User: What is the target?

Model: It is a DUF3006 domain-containing protein from Alkalicoccobacillus, possibly just one domain of it. The site is mostly strand, with some loop and a little helix.

User: Here is the target sequence: MKKAVLDRFEDHDLAVLLIGENEKEYNVSRSILPKEVKEGSHLFVKLENDIVHSVTLDEEATKATENRIHNKMDKLREMKKMKRRSK

And here is the starting nanobody: QVQLVESGGGLVQPRGSLRLSCAASGFTFSLADMSWYRQAPGKEREMVSTISRDGDRTNYSDSVKGRFTISRDNAKNTVYLHMNSLKPEDTAVYYCNALNYPKQPWGQGTQVTVSS

Predicted complex (target, then binder):
Amino acid sequence: MKKAVLDRFEDHDLAVLLIGENEKEYNVSRSILPKEVKEGSHLFVKLENDIVHSVTLDEEATKATENRIHNKMDKLREMKKMKRRSK
Amino acid sequence: QVQLVESGGGLVQPRGSLRLSCAASGFTFSLADMSWYRQAPGKEREMVSTISRDGDRTNYSDSVKGRFTISRDNAKNTVYLHMNSLKPEDTAVYYCNALNYPKQPWGQGTQVTVSS
């Protein structure tokens, strides 16, 4: 099993996955993906001879990423309040 | 090193026919799903057809369904696109690629031109 992220959907029922530590791009059919995926979803991918065999949703990692984005947005808002945008 | 070489394009009259070929090397072709795409001038590349690794599943875009037939010969590491009833709207550069496999650079493609 390797970790992956759904980078984007493309026309004609295709999607681009970023698989593994090197975030290698794969074009996949949307039919191989879990039904509830969205752009930014974290996935588990089973590869056989560099071919995608199965894809499942990593719900825990997807939720954790959403919380990190939320916290970063709050921190950026606080930094903006402390710094005057003068130039 | 993965190589995908498209051929078989040319100039054809409306309602004519062509067969495109894509010779593949550098990966286990018999285990990969294959696809044809096309790109007309000033337009985005679009999927035309897909075929499963053993040839038992095929898909077509609505614009070509009923007119185009995808096939493959795993002994020759080749995928084909049989195009019938060609229309001026089919004029494009046609490319092949693999699905469910690491994204490969596009080849040169093969030009299909249907006279208007």

How should I read the results?

Model: Every structure and every gain or loss in binding is computed, with no experimental confirmation. Each candidate is compared with the running best, initially the starting nanobody. Residues are numbered sequentially along each chain, without an antibody numbering scheme.

User: What does N100R do in the binder's CDR3?

Model: It is predicted to impair binding severely. N100 forms backbone-to-backbone hydrogen bonds with target N27 and V52, whereas the arginine candidate has no reliable pose. A long, charged side chain may not fit where the backbones meet.

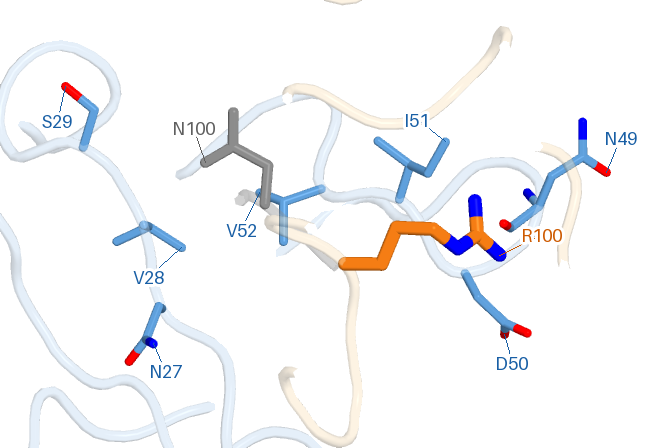
N100R is overlaid on the earlier pose near target N27 and V52, with the old side chain gray, the new one orange and target residues blue. The close-ups each come from a single predicted structure, whose polar contacts are dashed; the text follows the consensus of the predictions, so the two can differ.

User: And Y101L, next door?

Model: It comes out ahead in the prediction and becomes the running best. Y101 lies against target D50 and I51. Leucine keeps the I51 contact and adds a backbone hydrogen bond with target N27, perhaps because a smaller hydrophobic group lets the loop settle closer. Binder T28, L31 and R53 also gain contacts with target N49, E48 and V52, respectively.

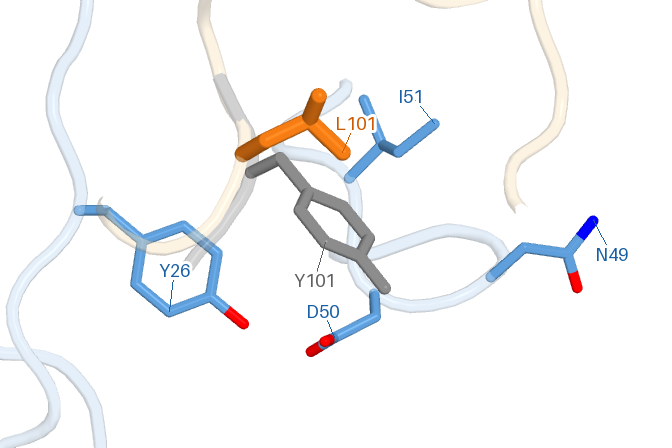
Y101L is shown with target Y26, N49, D50 and I51.

User: What about N100R with L101 in place?

Model: It again underperforms badly in silico. Here N100 also hydrogen-bonds to the backbone of target S29, alongside its pairing with N27 and V52. With arginine, no dependable pose emerges.

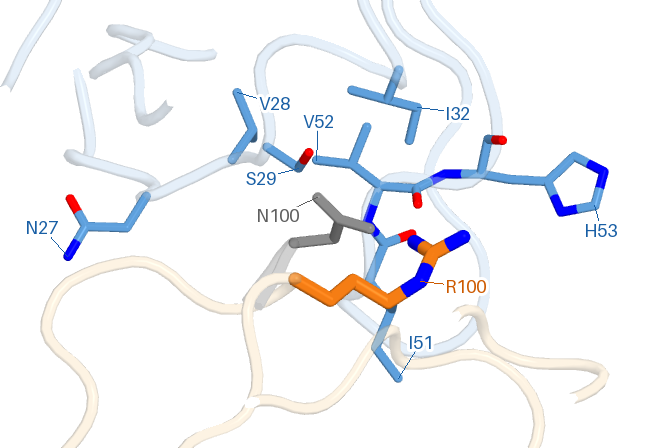
N100R is overlaid on the earlier pose near target N27, S29 and V52.

User: How does F27R in CDR1 fare?

Model: It is computed to be unfavorable. F27 rests against target I51, while arginine finds no lasting partner. Binder Y37 and K103 pick up target L14 and V16, but the recently gained contacts of T28, L31 and R53 disappear. The hydrophobic ring may help position this side of the binder.

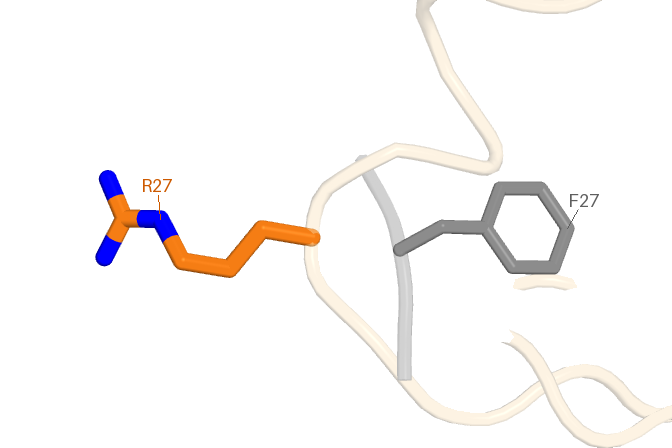
F27R is shown with the old binder overlaid on the new pose, with no target residue near enough to draw.

User: What about N100V?

Model: The prediction puts it far behind. Asparagine's hydrogen bonds to target N27, S29 and V52 give way to an uncertain pose. Valine is compact, so length cannot be the only constraint, and its branched, nonpolar shape may also be a poor match.

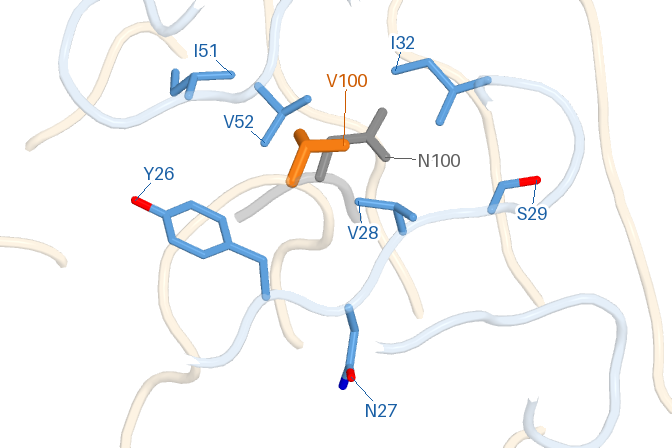
N100V is shown with target N27, V28, S29 and V52.

User: And D33W in CDR1?

Model: It is predicted to be highly damaging. D33 only grazes target S29, and tryptophan only grazes target S31. Such faint contacts do not explain so large a loss.

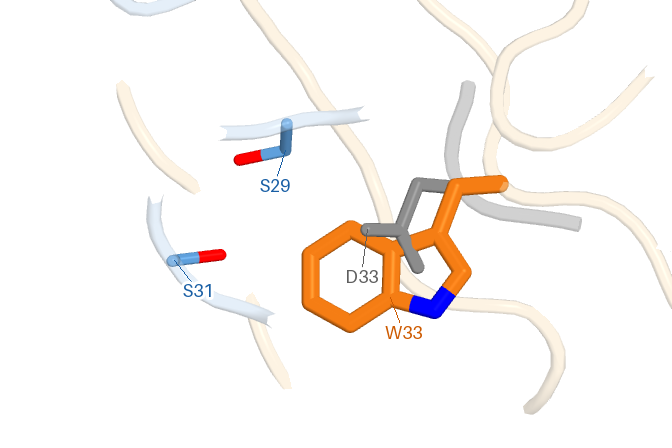
D33W is shown with target S29 and S31.

User: What happens with L99Y in CDR3?

Model: It is computed to be strongly unfavorable. L99 makes a hydrophobic contact with target L14, but the tyrosine candidate cannot be placed reliably. A rigid ring may be too bulky beside the paired backbones.

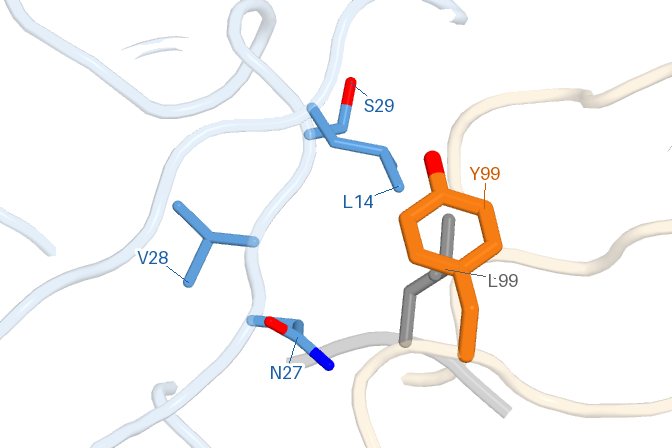
L99Y is shown with target L14, N27, V28 and S29.

User: How about N100P?

Model: It underperforms in silico. Proline nestles against target V28, I32, I51 and V52 and keeps the backbone bond with V52. It lacks a backbone NH, however, and the bonds to N27 and S29 go. Binder L99 gains contact with target N27, but K103 loses its salt bridge to target E25, and M47 and R53 lose contacts too. The added packing apparently cannot compensate.

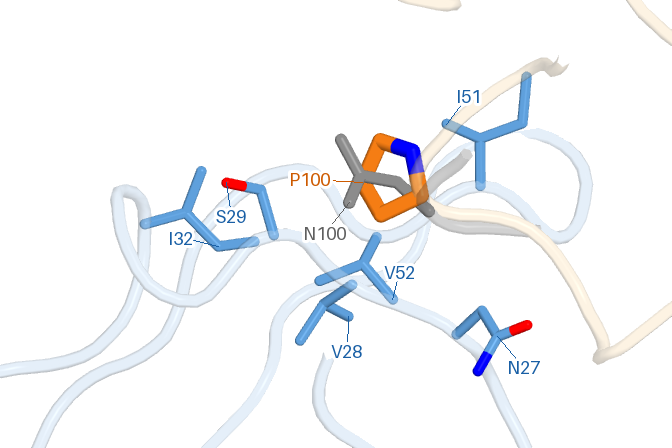
N100P is shown with target V28, I32, I51 and V52.

User: And N100D?

Model: This candidate comes out behind in the prediction. Aspartate preserves the backbone pairing with target N27 and V52, but the bond to S29 is lost, as is binder L101's bond with N27. Although similar in shape, aspartate lacks asparagine's side-chain hydrogen-bond donor, which may matter here.

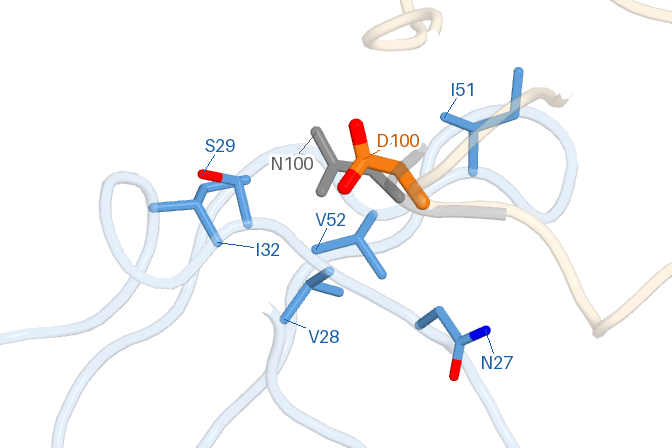
N100D is shown with target N27, S29 and V52.

User: What does T28R do in CDR1?

Model: It is predicted to impair binding. Threonine's hydrogen bond to target N49 is exchanged for a salt bridge with target E48. A flexible, probably exposed charge pair may be worth less than the short polar contact.

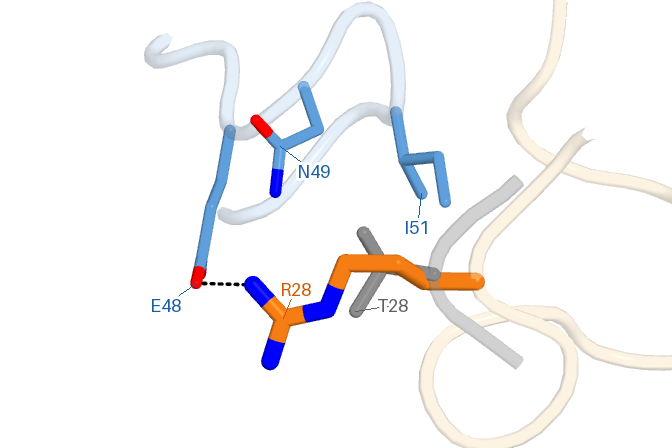
T28R is shown with target E48, N49 and I51.

User: What about L101D?

Model: It underperforms by a wide margin in silico. Leucine touches target I51 and bonds through its backbone with N27, while aspartate yields no trustworthy pose. A negative charge probably sits poorly beside the target's hydrophobic I51 and acidic D50.

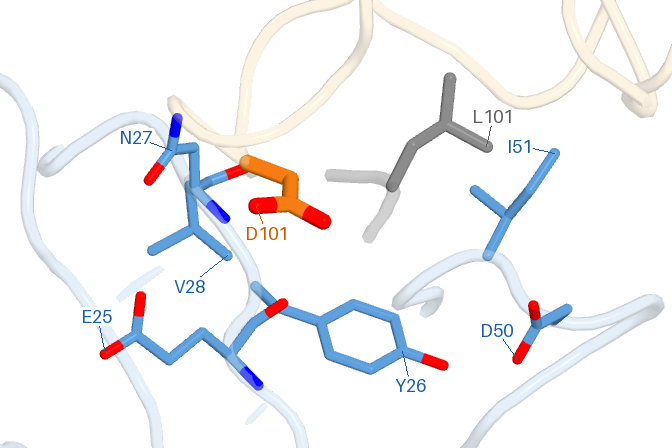
L101D is overlaid on the earlier pose near target N27, D50 and I51.

User: And L99F?

Model: The substitution is predicted to be very damaging. Phenylalanine retains leucine's contact with target L14 and adds V28 and a backbone hydrogen bond to N27, while binder R57 meets target S31. These gains do not explain the loss, though together with L99Y the result suggests that aromatic rings fit poorly here.

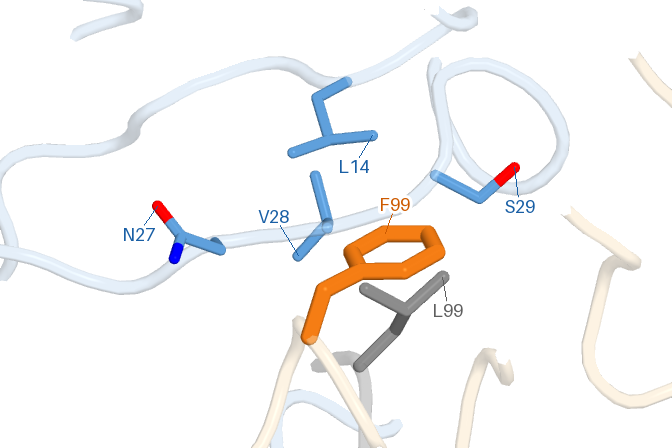
L99F is shown with target L14, N27 and V28.

User: How does F27Q fare?

Model: It comes out far behind in the prediction. F27 lies against target I51, and with glutamine the pose becomes unreliable. Both polar replacements point to a need for hydrophobic character, although the contacts do not show why glutamine costs more than arginine.

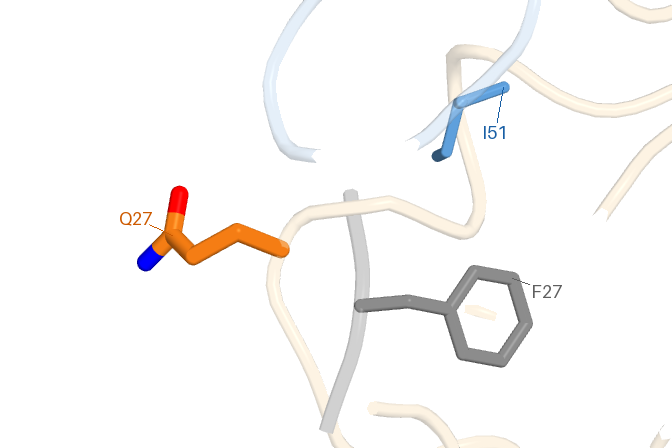
F27Q is overlaid on the earlier pose near target I51.

User: What about R57S in CDR2?

Model: It is predicted to improve binding and joins Y101L in the running best. Arginine just brushes target S31, and serine has no persistent contact. Binder L31 gains contact with target N49, while L99 loses L14. Removing a long, little-used side chain may let the binder reseat, but the contacts offer no clear cause.

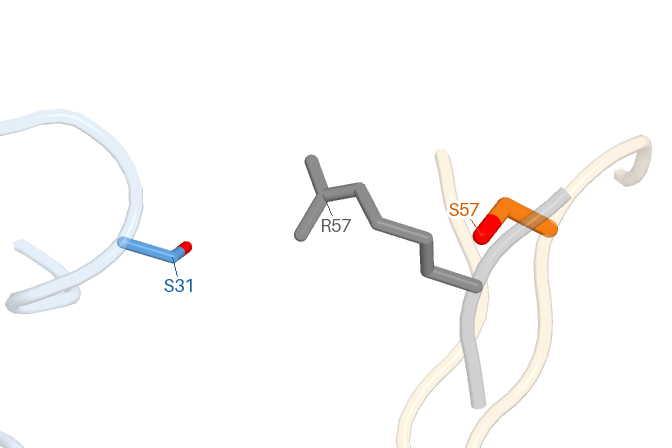
R57S is shown with target S31.

User: And K103T in CDR3?

Model: It is computed to be unfavorable. Lysine, though near the target's positive R8, forms a salt bridge with E10 and lies along E25 and N27. Threonine keeps the backbone pairing with E25 and adds a hydrogen bond to that backbone, but gives up the salt bridge and packing. Binder L31 and R45 also lose contacts with target N49 and H12. Lysine's reach and charge seem to outweigh the nearby repulsion.

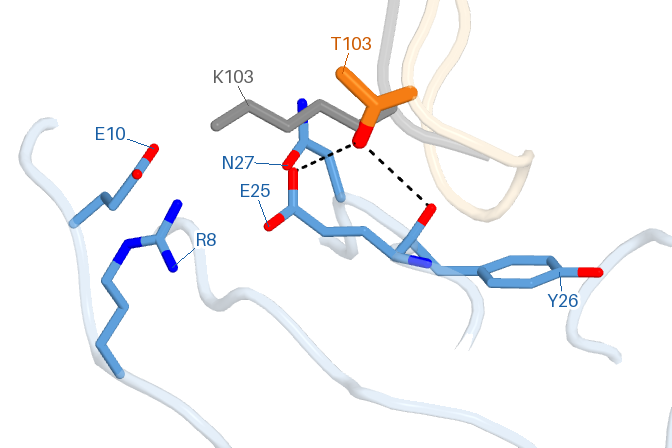
K103T is shown with target R8, E10, E25 and N27.

User: What does L31A do in CDR1?

Model: The prediction places it behind the running best. Leucine covers target E48 and N49, whereas alanine touches I51 instead. The hydrogen bonds from binder T28 to target N49 and binder R45 to target H12 also vanish. A methyl group is probably too short to support this edge of the interface.

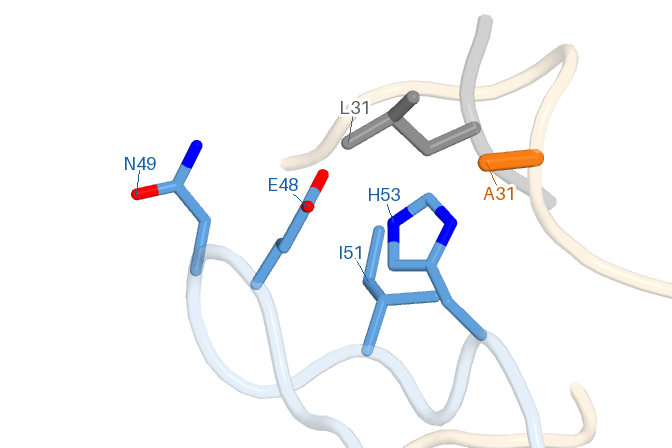
L31A is shown with target E48, N49 and I51.

User: How about R53Y in CDR2?

Model: It outperforms the running best in silico and is carried forward. Binder R53 hydrogen-bonds to target H53, while tyrosine makes no consistent target contact, so the contacts leave the gain unexplained.

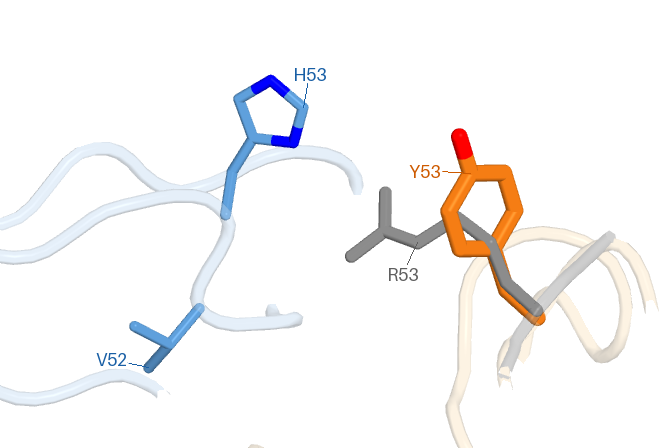
Binder R53Y is shown with target V52 and H53.

User: Which design is best overall?

Model: The one combining Y101L, R57S and R53Y. It comes out far ahead of the start in the prediction, with moderate confidence in its modelled interface.

Its sequence is: QVQLVESGGGLVQPRGSLRLSCAASGFTFSLADMSWYRQAPGKEREMVSTISYDGDSTNYSDSVKGRFTISRDNAKNTVYLHMNSLKPEDTAVYYCNALNLPKQPWGQGTQVTVSS

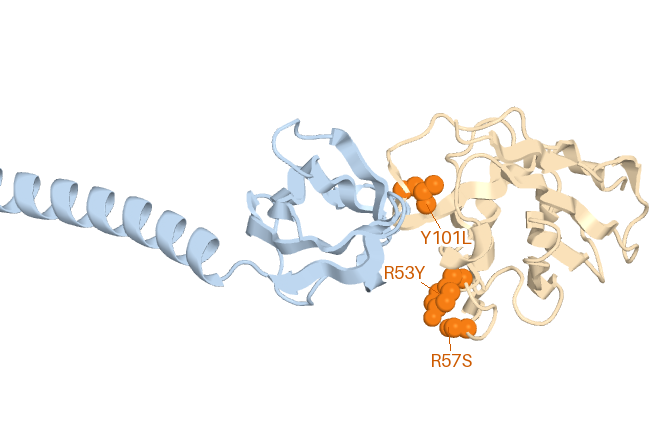
The whole final complex shows the target in pale blue, the binder in pale orange and the side chains changed from the start as orange spheres.

User: So what does this target want from a binder?

Model: The predictions favor a CDR3 whose backbone pairs with target E25, N27 and V52. Binder position 100 does best as asparagine, which also bonds to S29 and touches V28 and V52. Position 101 favors a moderately sized hydrophobic residue, leucine, against target I51. P102 rests on target K24, Y26 and D50, though no substitution tests it. Position 103 prefers a long, positive lysine across target V16, E25 and N27.

In CDR1, the predictions favor hydrophobic F27, short polar T28, and L31 reaching target E48 and N49. In CDR2, Y53 and S57 are preferred to arginines, without lasting target contacts of their own.

They argue against replacing N100, aromatic rings at 99, negative charge at 101, long polar residues at 27, arginine at 28, tryptophan at 33, and shortening 31 or 103.